Computed optimization of a nanobody against the MGS-like domain of carbamoyl phosphate synthase

The target was the MGS-like domain of the carbamoyl phosphate synthase large chain from Clostridium perfringens: MYTGDKGKTILATIKKHDKKEFMELSKDLDKLGYNFIATTGTANELREAGIDAKEVRRIGEESPNIMDLIKNKEIDLVVNTPTKANDSKRDGFHIRRAAIERNIGVMTSLDTLKALVELQKEGAHNRELEVFNLI
The binder was a 120-residue nanobody (VHH), numbered here sequentially along the chain, and its starting sequence was: QVQLVETGGGLVQAGGSLRLSCAASGNNFVNYRMGWFRQAPGKQRELVAAIGRFGSTKYADSVKGRFTISRDNTKGSVYLQMNSLKPEDTAVYYCAASTVGLEEEAFKYWGRGTQVTVSS

A model of the two together, with the target as the first chain:
Amino acid sequence: MYTGDKGKTILATIKKHDKKEFMELSKDLDKLGYNFIATTGTANELREAGIDAKEVRRIGEESPNIMDLIKNKEIDLVVNTPTKANDSKRDGFHIRRAAIERNIGVMTSLDTLKALVELQKEGAHNRELEVFNLI
Amino acid sequence: QVQLVETGGGLVQAGGSLRLSCAASGNNFVNYRMGWFRQAPGKQRELVAAIGRFGSTKYADSVKGRFTISRDNTKGSVYLQMNSLKPEDTAVYYCAASTVGLEEEAFKYWGRGTQVTVSS
Repeated sequence: MYTGDKGKTILATIKKHDKKEFMELSKDLDKLGYNFIATTGTANELREAGIDAKEVRRIGEESPNIMDLIKNKEIDLVVNTPTKANDSKRDGFHIRRAAIERNIGVMTSLDTLKALVELQKEGAHNRELEVFNLI
Repeated sequence: QVQLVETGGGLVQAGGSLRLSCAASGNNFVNYRMGWFRQAPGKQRELVAAIGRFGSTKYADSVKGRFTISRDNTKGSVYLQMNSLKPEDTAVYYCAASTVGLEEEAFKYWGRGTQVTVSS
């Protein structure tokens, strides 16, 4: 009997410089059952890396867009690496504020995301050891 | 848990088409990643096509351009449209489901398979 485990959904808005590292972390997150929603550029790179991704429109574009997904509780974690570009800086601020107001986790650093990945890999490993050690 | 039942297999002439269907019973079909695998006699089982929760697809090079995977979340079904069939496509075809990833090791739930035979 399995009631289904809806994996956690990540909204990813990743600056160009960080995309290579993000793709490597995303492979681990995919194996952990995470789902990805991203804007066009990031979504295409996820798909090229073999990771299923839902494309979403930017803030200010026609619905449904990023803000609609946040408001509708479709996002469990926001990963937003800031940029210096004025439009992207403004969008990042609004995304992060909306997520915080709704108690959605926000990560602005890939170092923090890497730490999450390592912790969850350790948790999965410990559960396997517990099953193996049962009497 | 999900139970998977394949249908639509059979005998078809080379150059022909066939559509496989996989019915998933149980809850949460929308949360599964789905795949079609095949195994010919004396060969290792191989991934043919996979489809993610959001519709992203992946194909083996040998079937790219000829086969199309699709899913219907309302019906809880996965399909494999196979066009321009070749004798080398002869195999038992399996539907499979994964809660994590699209690698073969991630697929924990398997159907019994359906035979596809392509005659020359």

Carbamoyl phosphate synthase makes a precursor of arginine and the pyrimidines. The site on its MGS-like domain combined a loop at Gly4 to Lys8, a helical stretch at Asp30 to Leu32 that ran on through Gly33 and Tyr34 into a strand at Asn35 to Ile37, and a segment from Gly50 to Lys54. It offered acidic side chains (Asp5, Asp30, Asp52), several lysines and a modest nonpolar patch. No binding was measured: the structures and the effects of every swap came from a prediction model.

In the starting pose, binder Arg33 in CDR1 formed a salt bridge with target Asp30 and hydrogen bonds to Asn35 and the backbone of Tyr34. In CDR2, Phe54 lay against Asn35, Asp52, Ala53 and Lys54, while Arg53 and Ser56 bonded around Asn35 and Asp52. Asn28 and Asn31 touched Gly4 and Lys6. In CDR3, Val100 rested on Gly33 and Glu103 paired with Lys31. This design was the first incumbent.

Round 1 tested N28D + Y32F, and the pair was predicted to bind worse than the incumbent. Asn28 had been in contact with target Gly4, while Tyr32 had no steady partner. The model could not place the variant reliably, so no new contacts could be read for either residue. The new Asp may have brought unwelcome negative charge near target Asp5, but the two swaps were not separated. The incumbent stayed.

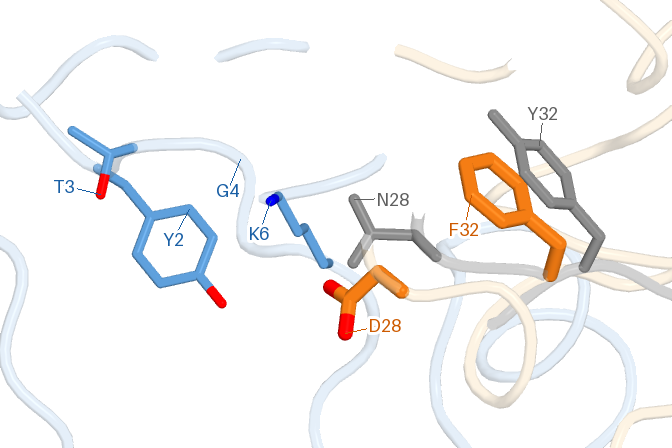
Close-up of N28D + Y32F with target Tyr2, Thr3, Gly4 and Lys6 drawn; the old side chains are gray, the new ones orange and the target's residues blue. Only one of the repeated predictions is pictured each time, with dashes for its possible hydrogen bonds; the text counts only contacts that most of the models share.

Round 2 tested R53W, which was also expected to hurt. Arg53 had hydrogen-bonded to target Asn35 and lain against it, and its backbone had bonded to Asp52. With Trp the pose was not dependable. Trp is bulky and mostly nonpolar, probably a poor substitute for a charged side chain beside polar Asn35. The incumbent was kept.

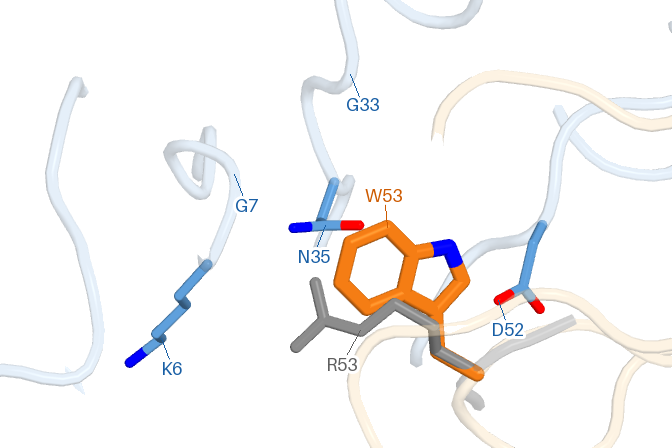
Close-up of R53W, laid onto the earlier design's pose, with target Lys6, Gly7, Gly33, Asn35 and Asp52 drawn.

Round 3 tested G52R + S56Y, and this variant was predicted to bind better. Gly52 had made only marginal contact with target Asp52; Arg52 formed a salt bridge with Asp30 and lay against Asp52. Ser56 had bonded to Asp52 and to the backbone of Ala53. Tyr56 kept its own backbone bond to Asp52 and added a broad surface against Gly50 and Asp52. The whole pose shifted: Asn28 now bonded to the backbone of Asp5 and Arg33 to that of Asp30, while Asn31 left Lys6 and Arg53 lost its bond to Asn35. A positive charge facing acidic Asp30 probably helped, though the pair cannot be split into separate credits. Both swaps were carried forward in the new incumbent.

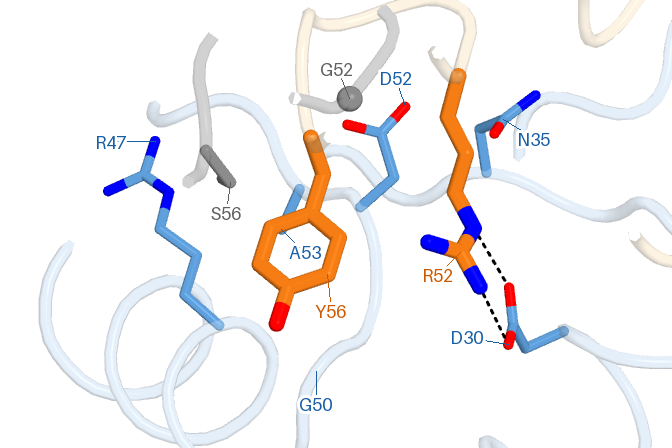
Close-up of G52R + S56Y with target Asp30, Asn35, Arg47, Gly50, Asp52 and Ala53 drawn.

Round 4 tested N31S, predicted to bind worse than the new incumbent. In the shifted pose Asn31 sat against target Gly7. The model gave no trustworthy placement for Ser31, whose shorter side chain may simply have reached less of the loop. Asn31 was retained.

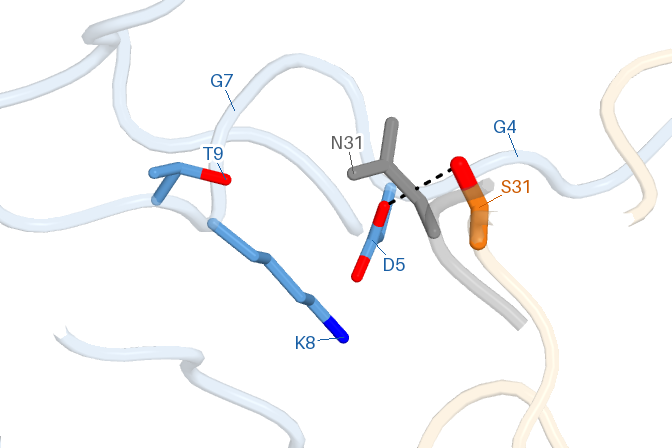
Close-up of N31S with target Gly4, Asp5, Gly7, Lys8 and Thr9 drawn.

Round 5 tested F54L, and the predicted loss of binding was large. Phe54 was the most extensively buried contact in CDR2, touching target Thr9, Asn35, Ile37, Asp52, Ala53 and Lys54, with a backbone bond to Asp52. Leu is nonpolar too, but smaller and not aromatic, so it probably filled this pocket less well; the variant had no reliable pose. Phe54 stayed in the incumbent.

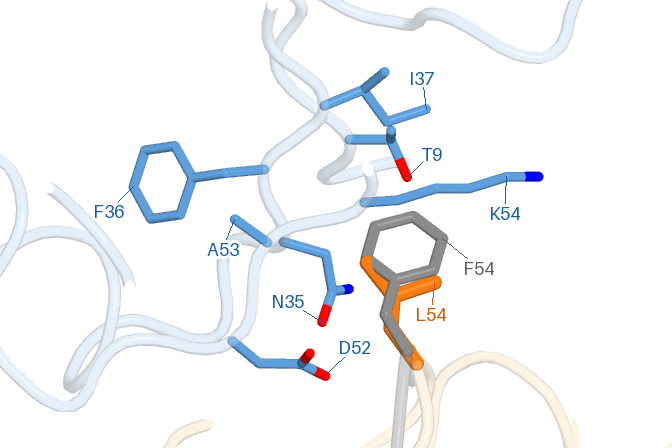
Close-up of F54L with target Thr9, Asn35, Phe36, Ile37, Asp52, Ala53 and Lys54 drawn.

Round 6 tested R52V, which was expected to hurt badly. Arg52 had held the salt bridge with target Asp30 and covered Asp52. Val has neither charge nor polar groups to offer two acidic residues, the likeliest reason that the predicted complex became uncertain. The incumbent was unchanged.

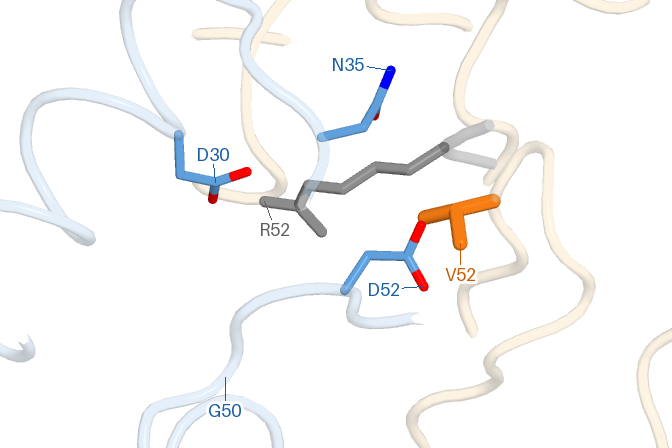
Close-up of R52V with target Asp30, Asn35, Gly50 and Asp52 drawn.

Round 7 tested R33H + V100F, and the pair was predicted to bind far worse. Arg33 had paired with target Asp30, bonded to the backbone of Asp30 and Tyr34, and lain against Gly33; Val100 had rested on Leu32. Neither replacement could be placed with confidence. His is shorter than Arg and less reliably charged, which may have weakened the link to Asp30, but the larger Phe100 could equally have been at fault. Neither swap was kept.

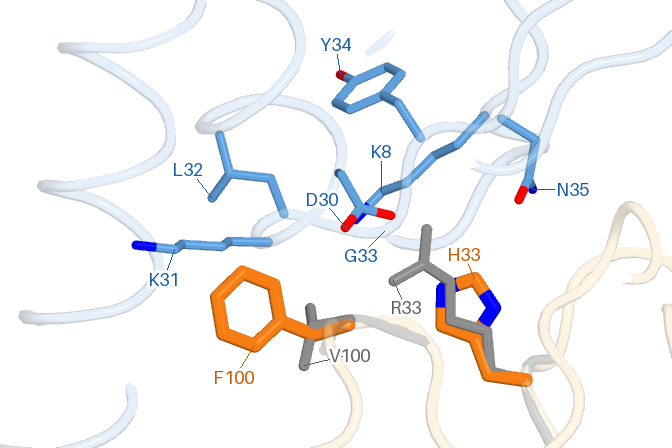
Close-up of R33H + V100F, laid onto the earlier design's pose, with target Lys8, Asp30, Lys31, Leu32, Gly33, Tyr34 and Asn35 drawn.

Round 8 tested N31D + G101H, and predicted binding was essentially unchanged. Asp31 lost the contact with target Gly7, and Asn28 lost its bond to the backbone of Asp5. His101 kept the backbone pairing with Lys31 and added side-chain contact there. The gain at Lys31 may have offset the losses, though the pair does not prove it. With no improvement, the incumbent stood.

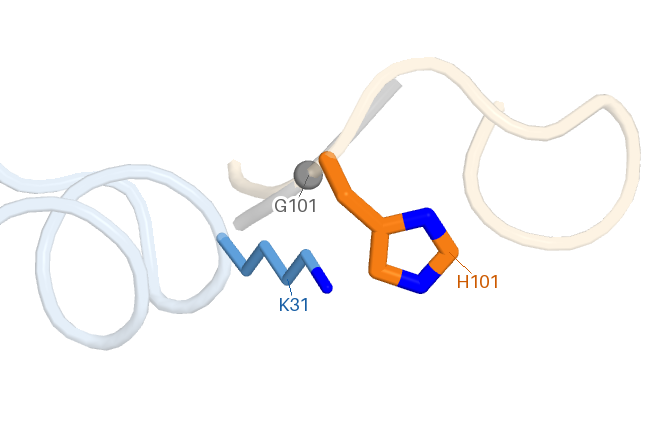
Close-up of the G101H swap from N31D + G101H, with target Lys31 drawn.

Round 9 tested R52Y, and again little or no change was predicted. Tyr52 replaced the salt bridge to target Asp30 with a hydrogen bond and still lay against Asp52, while Asn28 again lost its bond to the Asp5 backbone. A polar aromatic side chain apparently could stand in for the charged one here. Arg52 was retained.

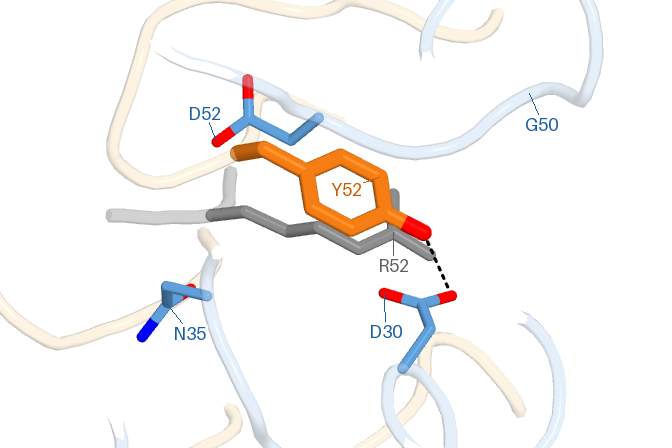
Close-up of R52Y with target Asp30, Asn35, Gly50 and Asp52 drawn.

Round 10 tested R52L + F54Y, and the combination was predicted to bind far worse. Leu52 could not reproduce the charge pairing of Arg52 with target Asp30, and Tyr54 put a polar hydroxyl on the side chain that had filled the pocket around Thr9, Asn35 and Ile37. No dependable pose emerged. The loss of charge at position 52 is a plausible cause, but the share owed to Tyr54 remains unknown. The incumbent was kept.

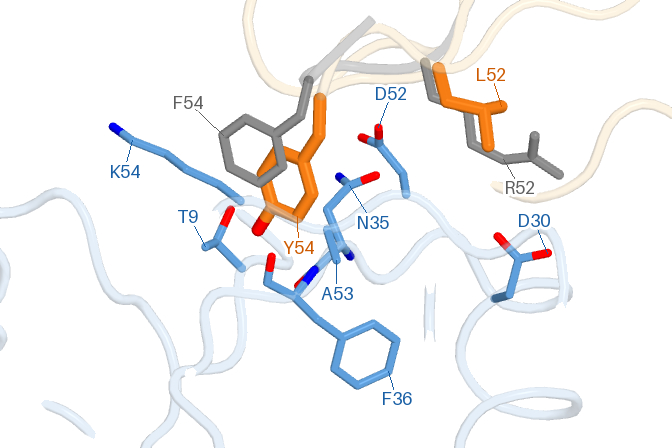
Close-up of R52L + F54Y, laid onto the earlier design's pose, with target Thr9, Asp30, Asn35, Phe36, Asp52, Ala53 and Lys54 drawn.

Round 11 tested R53K, which was predicted to bind better. Arg53 had bonded to target Thr9 and, through its backbone, to Asp52. Lys53 kept both bonds and also lay against Asn35; nearby, Asn28 touched Asp5 and Arg33 gained a bond to Asn35. The slimmer Lys kept the positive charge and may have fitted this crowded spot more easily. R53K was carried forward, making a new incumbent.

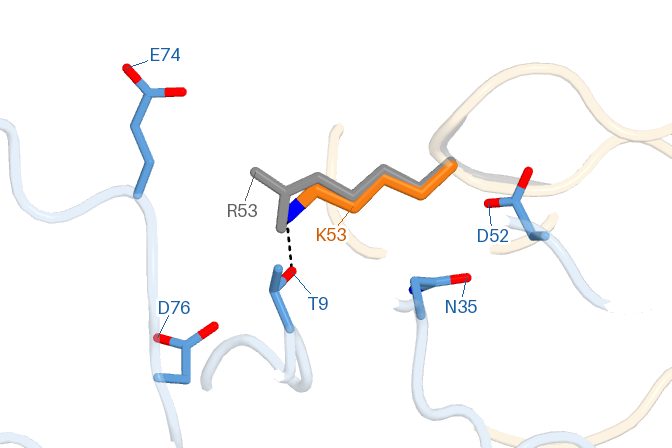
Close-up of R53K with target Thr9, Asn35, Asp52, Glu74 and Asp76 drawn.

Round 12 tested G55Y, and it was expected to hurt severely. Gly55 had contributed a backbone bond to target Asp52. Tyr55 preserved it and even added contact with Lys54, but bonds and contacts from Gln1, Asn28 and Asn31 to the Asp5 and Gly7 loop disappeared. Those losses look modest beside the size of the predicted effect; the bulk of Tyr may have strained the loop, but the contacts do not show it. Gly55 was kept.

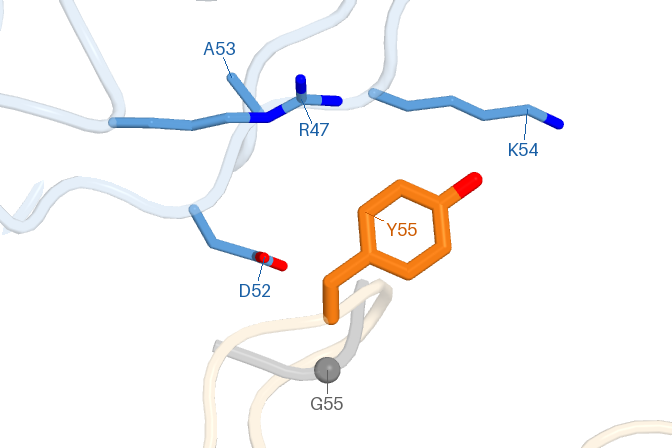
Close-up of G55Y with target Arg47, Asp52, Ala53 and Lys54 drawn.

Round 13 tested R33N + F54W, and predicted binding was again far worse. Arg33 had joined target Asp30, Tyr34, Gly33 and Asn35, and Phe54 had filled its pocket as before. The model found no reliable placement for Asn33 or Trp54. Asn carries no charge to pair with Asp30, and Trp is larger than Phe; either could have contributed. The incumbent survived.

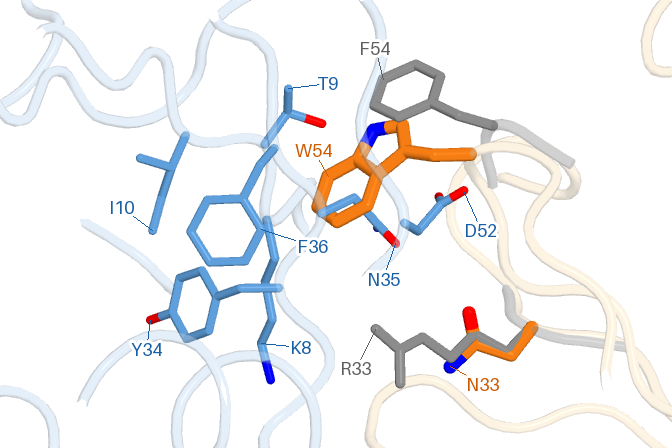
Close-up of R33N + F54W, laid onto the earlier design's pose, with target Lys8, Thr9, Ile10, Tyr34, Asn35, Phe36 and Asp52 drawn.

Round 14 tested V100G, and a large gain in binding was predicted. Val100 had rested on target Leu32; Gly100 made only glancing contact with Lys31, Leu32 and Gly33. In exchange, Tyr32 came to lie against Asp5 and Tyr109 formed a hydrogen bond to it, although Asn28 lost its contact there. Removing the side chain may have relieved crowding and let the binder settle closer to the Asp5 loop, but these few contacts only partly account for so large an effect. V100G was carried forward in the new incumbent.

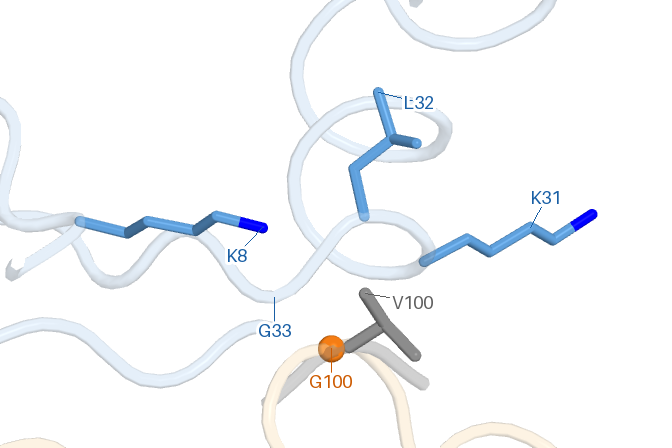
Close-up of V100G with target Lys8, Lys31, Leu32 and Gly33 drawn.

Round 15 tested Y32H + G101E, and the pair was predicted to bind worse. Tyr32 had bonded to target Asp5 and lain against it; His32 scarcely reached it, and the backbone bond from Gln1 to Asp5 was also lost. Glu101 kept the backbone pairing with Lys31 and added side-chain contact with that oppositely charged residue, yet this did not rescue the variant. The weakened hold on Asp5 is the likelier cause, though the swaps were made together. The incumbent remained.

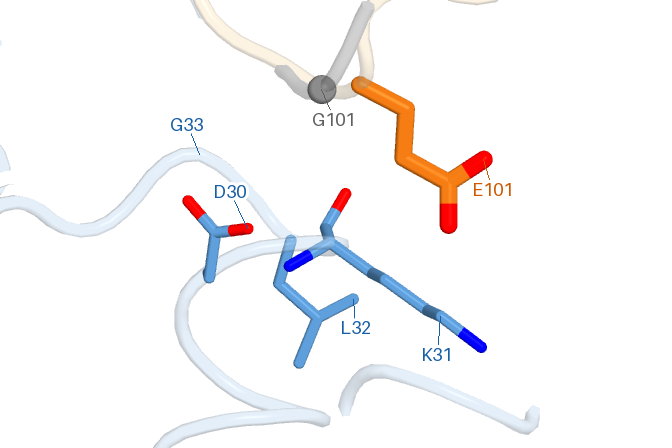
Close-up of the G101E swap from Y32H + G101E, with target Asp30, Lys31, Leu32 and Gly33 drawn.

The best design overall was therefore the one from round 14, carrying G52R, S56Y, R53K and V100G, and it was predicted to bind far better than the starting nanobody: QVQLVETGGGLVQAGGSLRLSCAASGNNFVNYRMGWFRQAPGKQRELVAAIRKFGYTKYADSVKGRFTISRDNTKGSVYLQMNSLKPEDTAVYYCAASTGGLEEEAFKYWGRGTQVTVSS

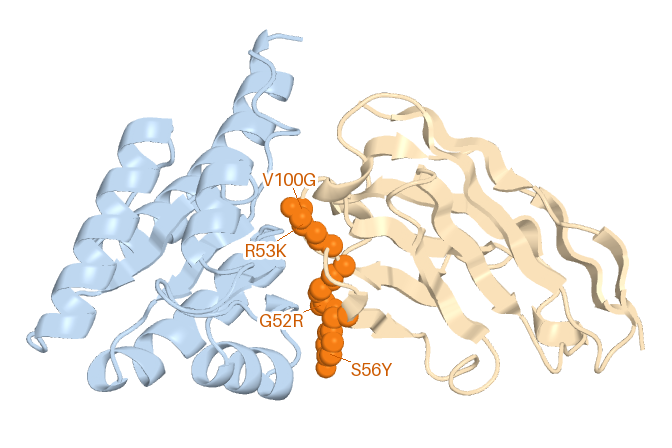
The whole final complex, with the target in pale blue, the binder in pale orange and the side chains that differ from the start shown as orange spheres.

Taken together, the predictions favor a binder that meets this target's acidic residues with polar or positive side chains and fills its small nonpolar patch with one aromatic ring. Position 54 called for Phe: Leu alone was costly, and Tyr and Trp failed in pairs that leave their own effects uncertain. Position 52 favored Arg, with Tyr about as good, because both could engage target Asp30; Val was a poor choice, and Leu probably was too. Position 53 favored Lys over Arg, while Trp did badly in the original pose. Arg33 looked valuable for its several bonds around Asp30 and Asn35, although His and Asn were tried there only alongside other swaps. Tyr56 accompanied an improvement, but its own share is unknown.

Elsewhere, small size or a polar group seemed to matter more. Gly was favored at positions 55 and 100, where Tyr55 was harmful and removing Val100 was helpful. Position 101 needed its backbone pairing with Lys31, and neither His nor Glu there brought a net gain in the pairs tested. Tyr32 appeared useful against Asp5 in the final pose, and Asn31 was preferred to Ser, though Asp31 was tolerated alongside His101. The predictions thus advise against aliphatic side chains facing Asp30, bulk at position 55, and trading away the Phe54 ring; whether the final design truly binds remains to be tested.